A minibinder against the single-stranded DNA-binding protein of Thermomonas

The site on the Thermomonas single-stranded DNA-binding protein posed a problem of mixed chemistry. Exposed aromatic and aliphatic side chains lay among charged and hydrogen-bonding groups, so a binder had to cover nonpolar surface while accommodating its polar neighbours. All structures and effects on binding described here were computed, not measured, and may be mistaken.

Target sequence: MKLQIEITATTATTKSGTTKAGKPWQIIEQGGMVTFPNGERRRSSLQLEADAPDLQPGIYEPKDDALYPGDFGSVQISMRAKNWQRVDSKSAGK

Starting sequence of the 72-residue helical binder: SNLSRAEKIAISKMYLRRVMQSPKYADLAQKFLNQVDDIAYFKEDMEKLELVFEVAKDLYDKVEKEEAAANQ

Predicted complex (target, then binder):
């Protein structure tokens, strides 16, 4: 059983602001639904880097490098889009 | 600039965990906590860490100021 996120939003959304020092920051994310192996579905999103193109809607799975150890022996999954890969595109050639 | 990479990571997490207690900012704080964990594990550069550190501190200060005002 694999953890999957279905990206359903057709565009990314941006949350932004400015630090006291005047540095702009932003969080770019694209929404969807995560499905757990037990069948539960929850709202979720993948976080995009600046200048990244919007994700094609579809089914994504984490790459091996998305998994990492967190604090106190916890296991964490990166929600950055670059650590996930689309898996449902059989016609992605052209 | 006097803090080490490891100190900035730890302090950023401390700030963001406090911000998580604010219902208004908790969702945003969680997203930045995820970034700090990614930066720490993937050893991303100091420029990205510096930005997240500044955001964490600003959010912490904002929550503390707003809660102090609410207690007036």
């Amino acid at each position: 059983m694999k953890l999957q996120i279905e990206i359903t939003a057709t565009t990314a959304t941006t949350k932004s602001g400015t630090t006291k020092a005047g540095k702009p920051w932003q969080i770019i994310e694209q929404g969807g639904m995560v499905t757990f192996p037990n069948g539960e579905r929850r709202r979720s999103s993948l976080q995009l880097e600046a200048d990244a193109p919007d994700l094609q809607p579809g089914i994504y799975e984490p790459k091996d490098d998305a998994l990492y150890p967190g604090d106190f022996g916890s296991v964490q999954i990166s929600m950055r889009a670059k650590n996930w890969q689309r898996v449902d595109s059989k016609s992605a050639g052209k | 600039s006097n803090l080490s990479r490891a100190e900035k990571i730890a302090i950023s997490k401390m700030y963001l965990r406090r911000v998580m207690q604010s219902p208004k900012y908790a969702d945003l704080a969680q997203k930045f906590l995820n970034q700090v964990d990614d930066i720490a594990y993937f050893k991303e550069d100091m420029e990205k860490l510096e930005l997240v550190f500044e955001v964490a501190k600003d959010l912490y200060d904002k929550v503390e100021k707003e809660e102090a005002a609410a207690n007036q």

Each design was made from, and compared with, the parent sequence, meaning the best one up to that point.

Asp58→Glu lengthened a residue in the binder's third helix that lay against target Thr19 and Lys20 and hydrogen-bonded to the Lys20 backbone. Predicted binding was about the same, and the parent sequence stayed. Glutamate made the same contacts, suggesting room for an extra methylene.

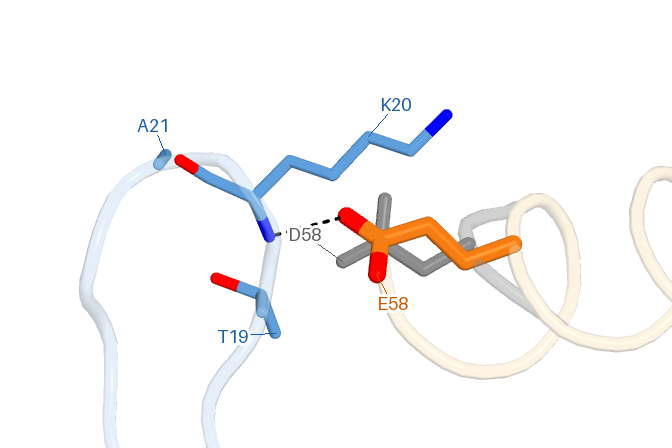
Asp58→Glu, with the old side chain in gray, the new one in orange, and target Thr19, Lys20 and Ala21 in blue. Each close-up shows one of several predicted models, with close polar atoms joined by dashes; the description keeps to bonds found in a majority of the models.

Leu28→Trp, in the second helix, replaced a leucine resting on target Lys15 and Trp25. The design was predicted to bind more weakly and was dropped. The indole kept both contacts and reached target Ile27, but binder Lys31 now sat near the like-charged target Lys15. The bulk may have disturbed the local fit.

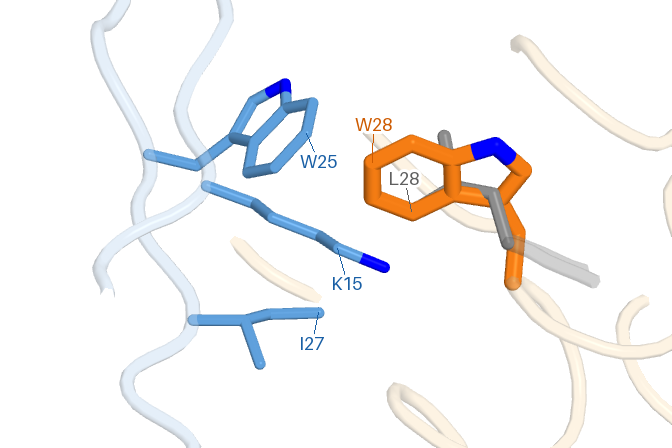
Leu28→Trp with target Lys15, Trp25 and Ile27.

Asp58→Asn removed the charge beside target Thr19 and Lys20. This made little difference to predicted binding and was not adopted. Asparagine lost touch with Thr19 but held the Lys20 backbone hydrogen bond, so the charge appeared dispensable.

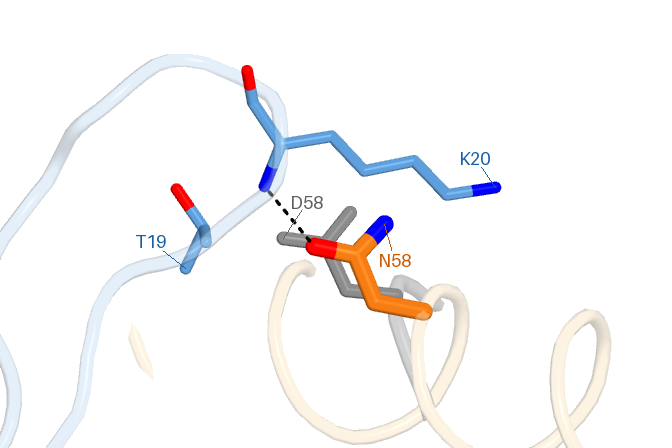
Asp58→Asn beside target Thr19 and Lys20.

Phe32→Tyr added a hydroxyl to a second-helix ring that covered target Trp25 and Ile27. Binding was predicted to be far worse, and the mutation was discarded. The binder could no longer be placed reliably, so its contacts were unknown. Burying a hydroxyl against nonpolar surface was one possible cost.

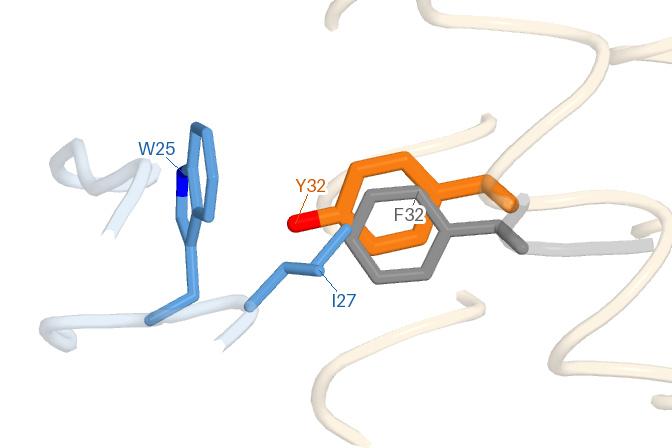
Phe32→Tyr with target Trp25 and Ile27.

Lys31→Ser shortened a second-helix residue that touched target Ile27 and formed a salt bridge with Glu29. Predicted to bind more tightly, this design became the parent sequence. Serine still touched Ile27 and hydrogen-bonded to target Lys15, Glu29 and, through its backbone, Gln47. Binder Asp27 gained a salt bridge to target Lys15, while binder Arg17 lost one to target Asp71. A small neutral hydroxyl probably suited a spot flanked by both charges.

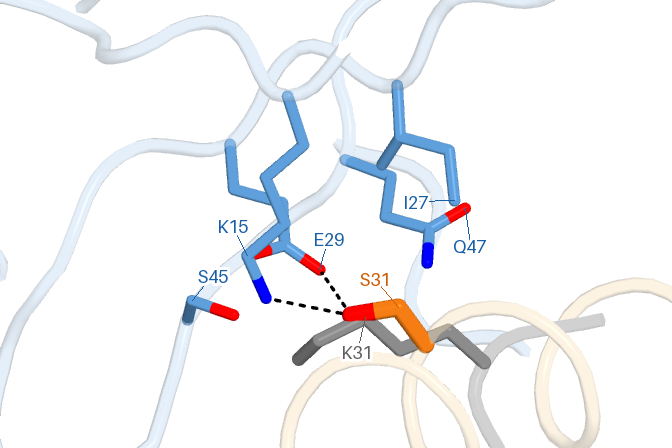
Lys31→Ser among target Lys15, Ile27, Glu29 and Gln47.

Asp37→Phe, farther along that helix, replaced a carboxylate lying against target Tyr68. The design was predicted to bind better, and Phe37 was carried forward with Ser31. The ring spread across target Tyr68, Asp71 and Gln76. Among other shifts, binder Asp38 gained a backbone hydrogen bond to Tyr68 and lost its salt bridge to target Arg80. The likely benefits were broader packing and the removal of an acid near Asp71.

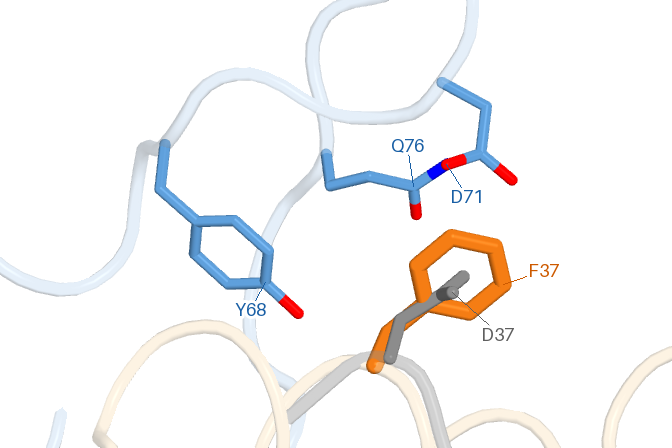
Asp37→Phe with target Tyr68, Asp71 and Gln76.

Leu51→Phe enlarged a third-helix side chain seated on target Lys23 and Trp25. Much weaker binding was predicted, so leucine stayed. The ring retained both neighbours and added target Pro24, which left the loss unexplained by the contacts.

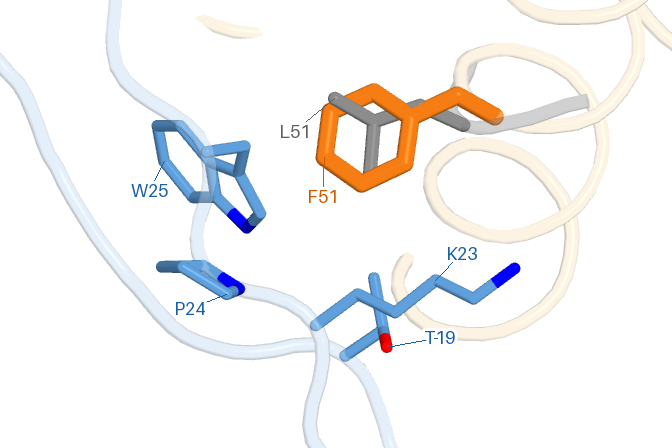
Leu51→Phe beside target Lys23, Pro24 and Trp25.

Asp38→Asn neutralized a second-helix residue that hydrogen-bonded to target Tyr68 and Ser78 and lay against Arg80. This design was predicted to bind far more weakly and was set aside. Asparagine kept the Ser78 bond and the Arg80 contact but lost the bonds to Tyr68, and binder Phe37 came away from target Asp71 and Gln76. Replacing an acceptor oxygen with a donor probably disrupted a network that also positioned the neighbouring ring.

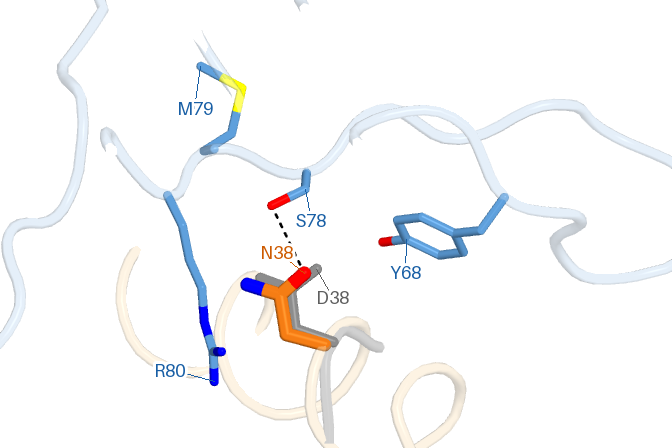
Asp38→Asn with target Tyr68, Ser78 and Arg80.

Leu28→Phe changed a leucine that by now touched only target Trp25. The prediction was for far worse binding, and the parent sequence stood. Phenylalanine reached target Lys15 as well, but, as with tryptophan, a rigid ring seemed to fit less well than a branched chain.

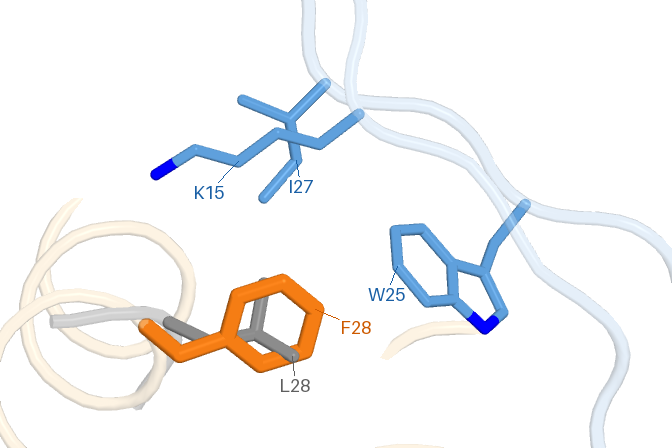
Leu28→Phe near target Lys15, Trp25 and Ile27.

Gln35→Val + Asp38→Thr altered two hydrogen-bonding residues of the second helix, the first paired with target Gln47 and the second with target Tyr68 and Ser78. The pair was predicted to bind worse and was not kept. Valine only grazed target Ile27 and Gln47, threonine met Ser78 and Arg80 without hydrogen bonds, and binder Phe37 lost its packing. The missing bonds probably mattered, though the two mutations' effects could not be separated.

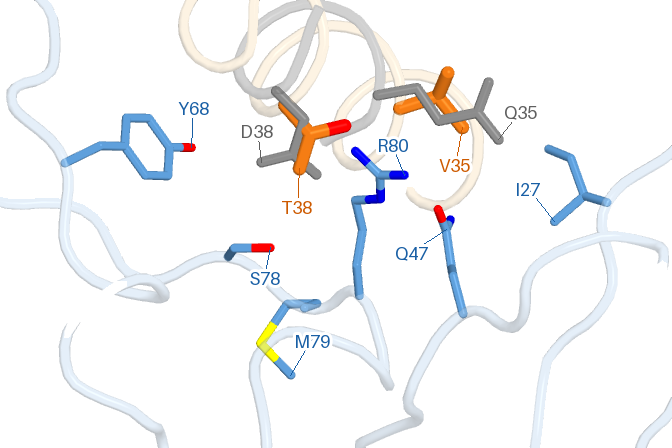
Gln35→Val + Asp38→Thr with target Ile27, Gln47, Tyr68, Ser78 and Arg80.

Lys65→Trp removed a positive charge on the third helix that sat near target Lys20. Predicted binding was essentially unchanged, and lysine remained. Tryptophan found no lasting partner, suggesting that this position lay outside the useful interface.

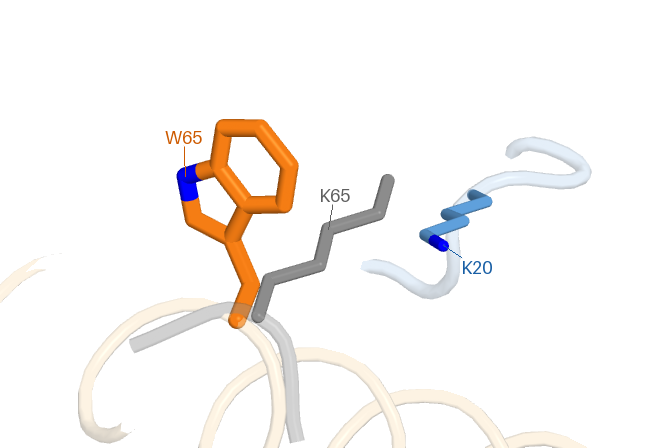
Lys65→Trp with target Lys20.

Phe37→Tyr put a hydroxyl on the ring covering target Tyr68, Asp71 and Gln76. The design was predicted to bind about as well as the parent sequence, which was retained. Tyrosine preserved the packing and added a hydrogen bond to Asp71, perhaps only repaying the cost of taking both groups out of water.

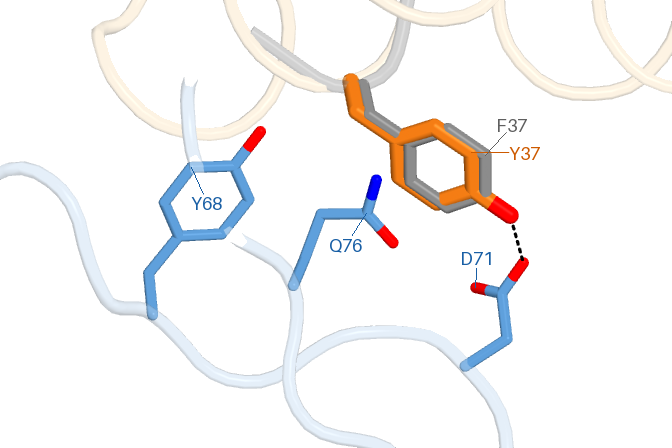
Phe37→Tyr beside target Tyr68, Asp71 and Gln76.

Asp38→Glu lengthened the acid set among target Tyr68, Ser78 and Arg80. It was predicted to bind much more weakly and was rejected. Glutamate formed a salt bridge with Arg80 but gave up the hydrogen bonds, and binder Phe42 lost contact with Tyr68. Together with the asparagine result, this implied that both the carboxylate and its short reach mattered.

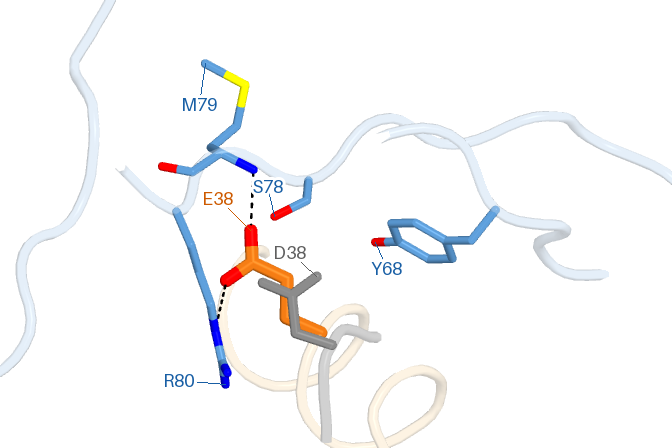
Asp38→Glu among target Tyr68, Ser78 and Arg80.

Leu28→Asp placed an acid where leucine leaned on target Trp25. Weaker binding was predicted, and leucine was kept. Aspartate paired with target Lys15 but left Trp25, while binder Phe37 and Phe42 each lost some packing. An exposed salt bridge was apparently a poor trade for nonpolar contact.

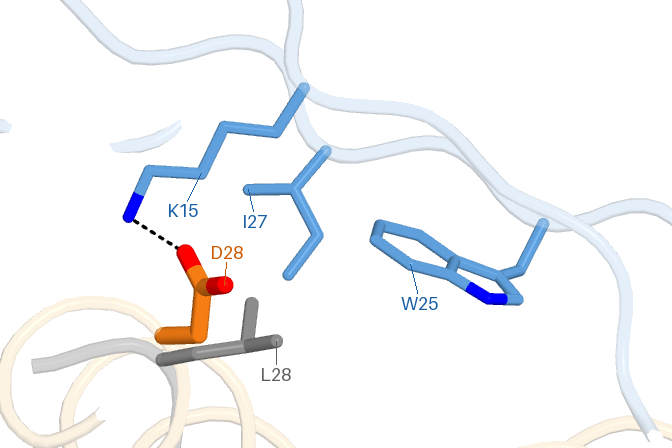
Leu28→Asp with target Lys15, Trp25 and Ile27.

Phe42→Tyr + Asp45→Ser changed a second-helix ring lying on target Tyr68 and Arg80, along with a loop residue that had no stable contact. This design was predicted to bind more tightly and became the parent sequence. Tyrosine kept those contacts, added target Ser78 and hydrogen-bonded to the backbone of target Asp65, while the serine stayed unengaged. The contacts pointed to the tyrosine, but neither mutation was tested alone.

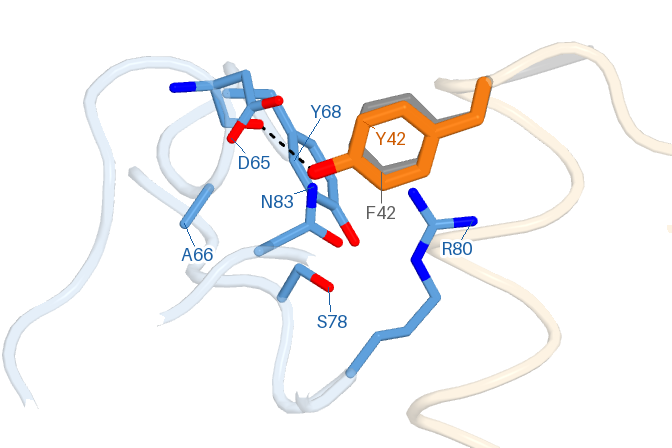
Phe42→Tyr with target Asp65, Tyr68, Ser78 and Arg80.

Tyr42→Asn exchanged that ring, with its reach to target Asp65, Tyr68, Ser78 and Arg80, for a small amide. The design was predicted to bind far worse and was dropped. Asparagine merely brushed Arg80, and binder Asp38 lost its hydrogen bonds to Tyr68, suggesting that the ring also supported nearby interactions.

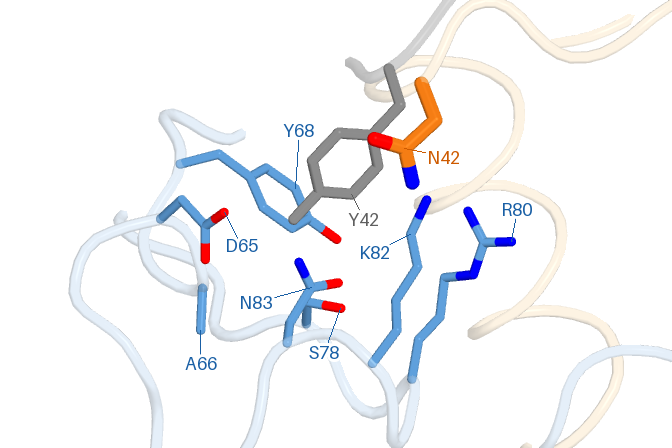
Tyr42→Asn near target Asp65, Tyr68, Ser78 and Arg80.

The best design overall carried Lys31→Ser + Asp37→Phe + Phe42→Tyr + Asp45→Ser. It was predicted to bind far better than the starting sequence, with a confidently modelled interface.

Final sequence: SNLSRAEKIAISKMYLRRVMQSPKYADLAQSFLNQVFDIAYYKESMEKLELVFEVAKDLYDKVEKEEAAANQ

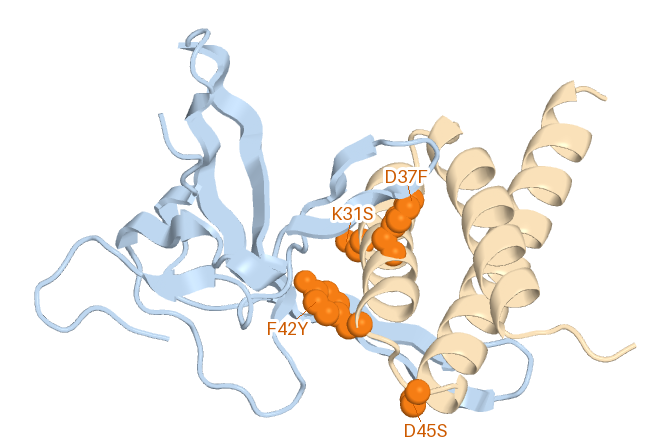
The final complex, with the target in pale blue, the binder in pale orange and the mutated side chains as orange spheres.

The predictions favored a binder that engaged two patches, mainly through its second helix. Around target Trp25 and Ile27, they preferred leucine at binder positions 28 and 51 and phenylalanine at 32, with a small polar serine at 31 beside target Glu29. Around target Tyr68, Ser78 and Arg80, they preferred phenylalanine or tyrosine at binder position 37, aspartate at 38 and a ring at 42, best as tyrosine accompanied by Ser45. Binder positions 58 and 65 tolerated the changes tried. The choices to avoid were rings at 28 or 51, an acid at 28, a hydroxyl on the ring at 32, a small amide at 42 and any loss of the hydrogen bonds made by binder Asp38.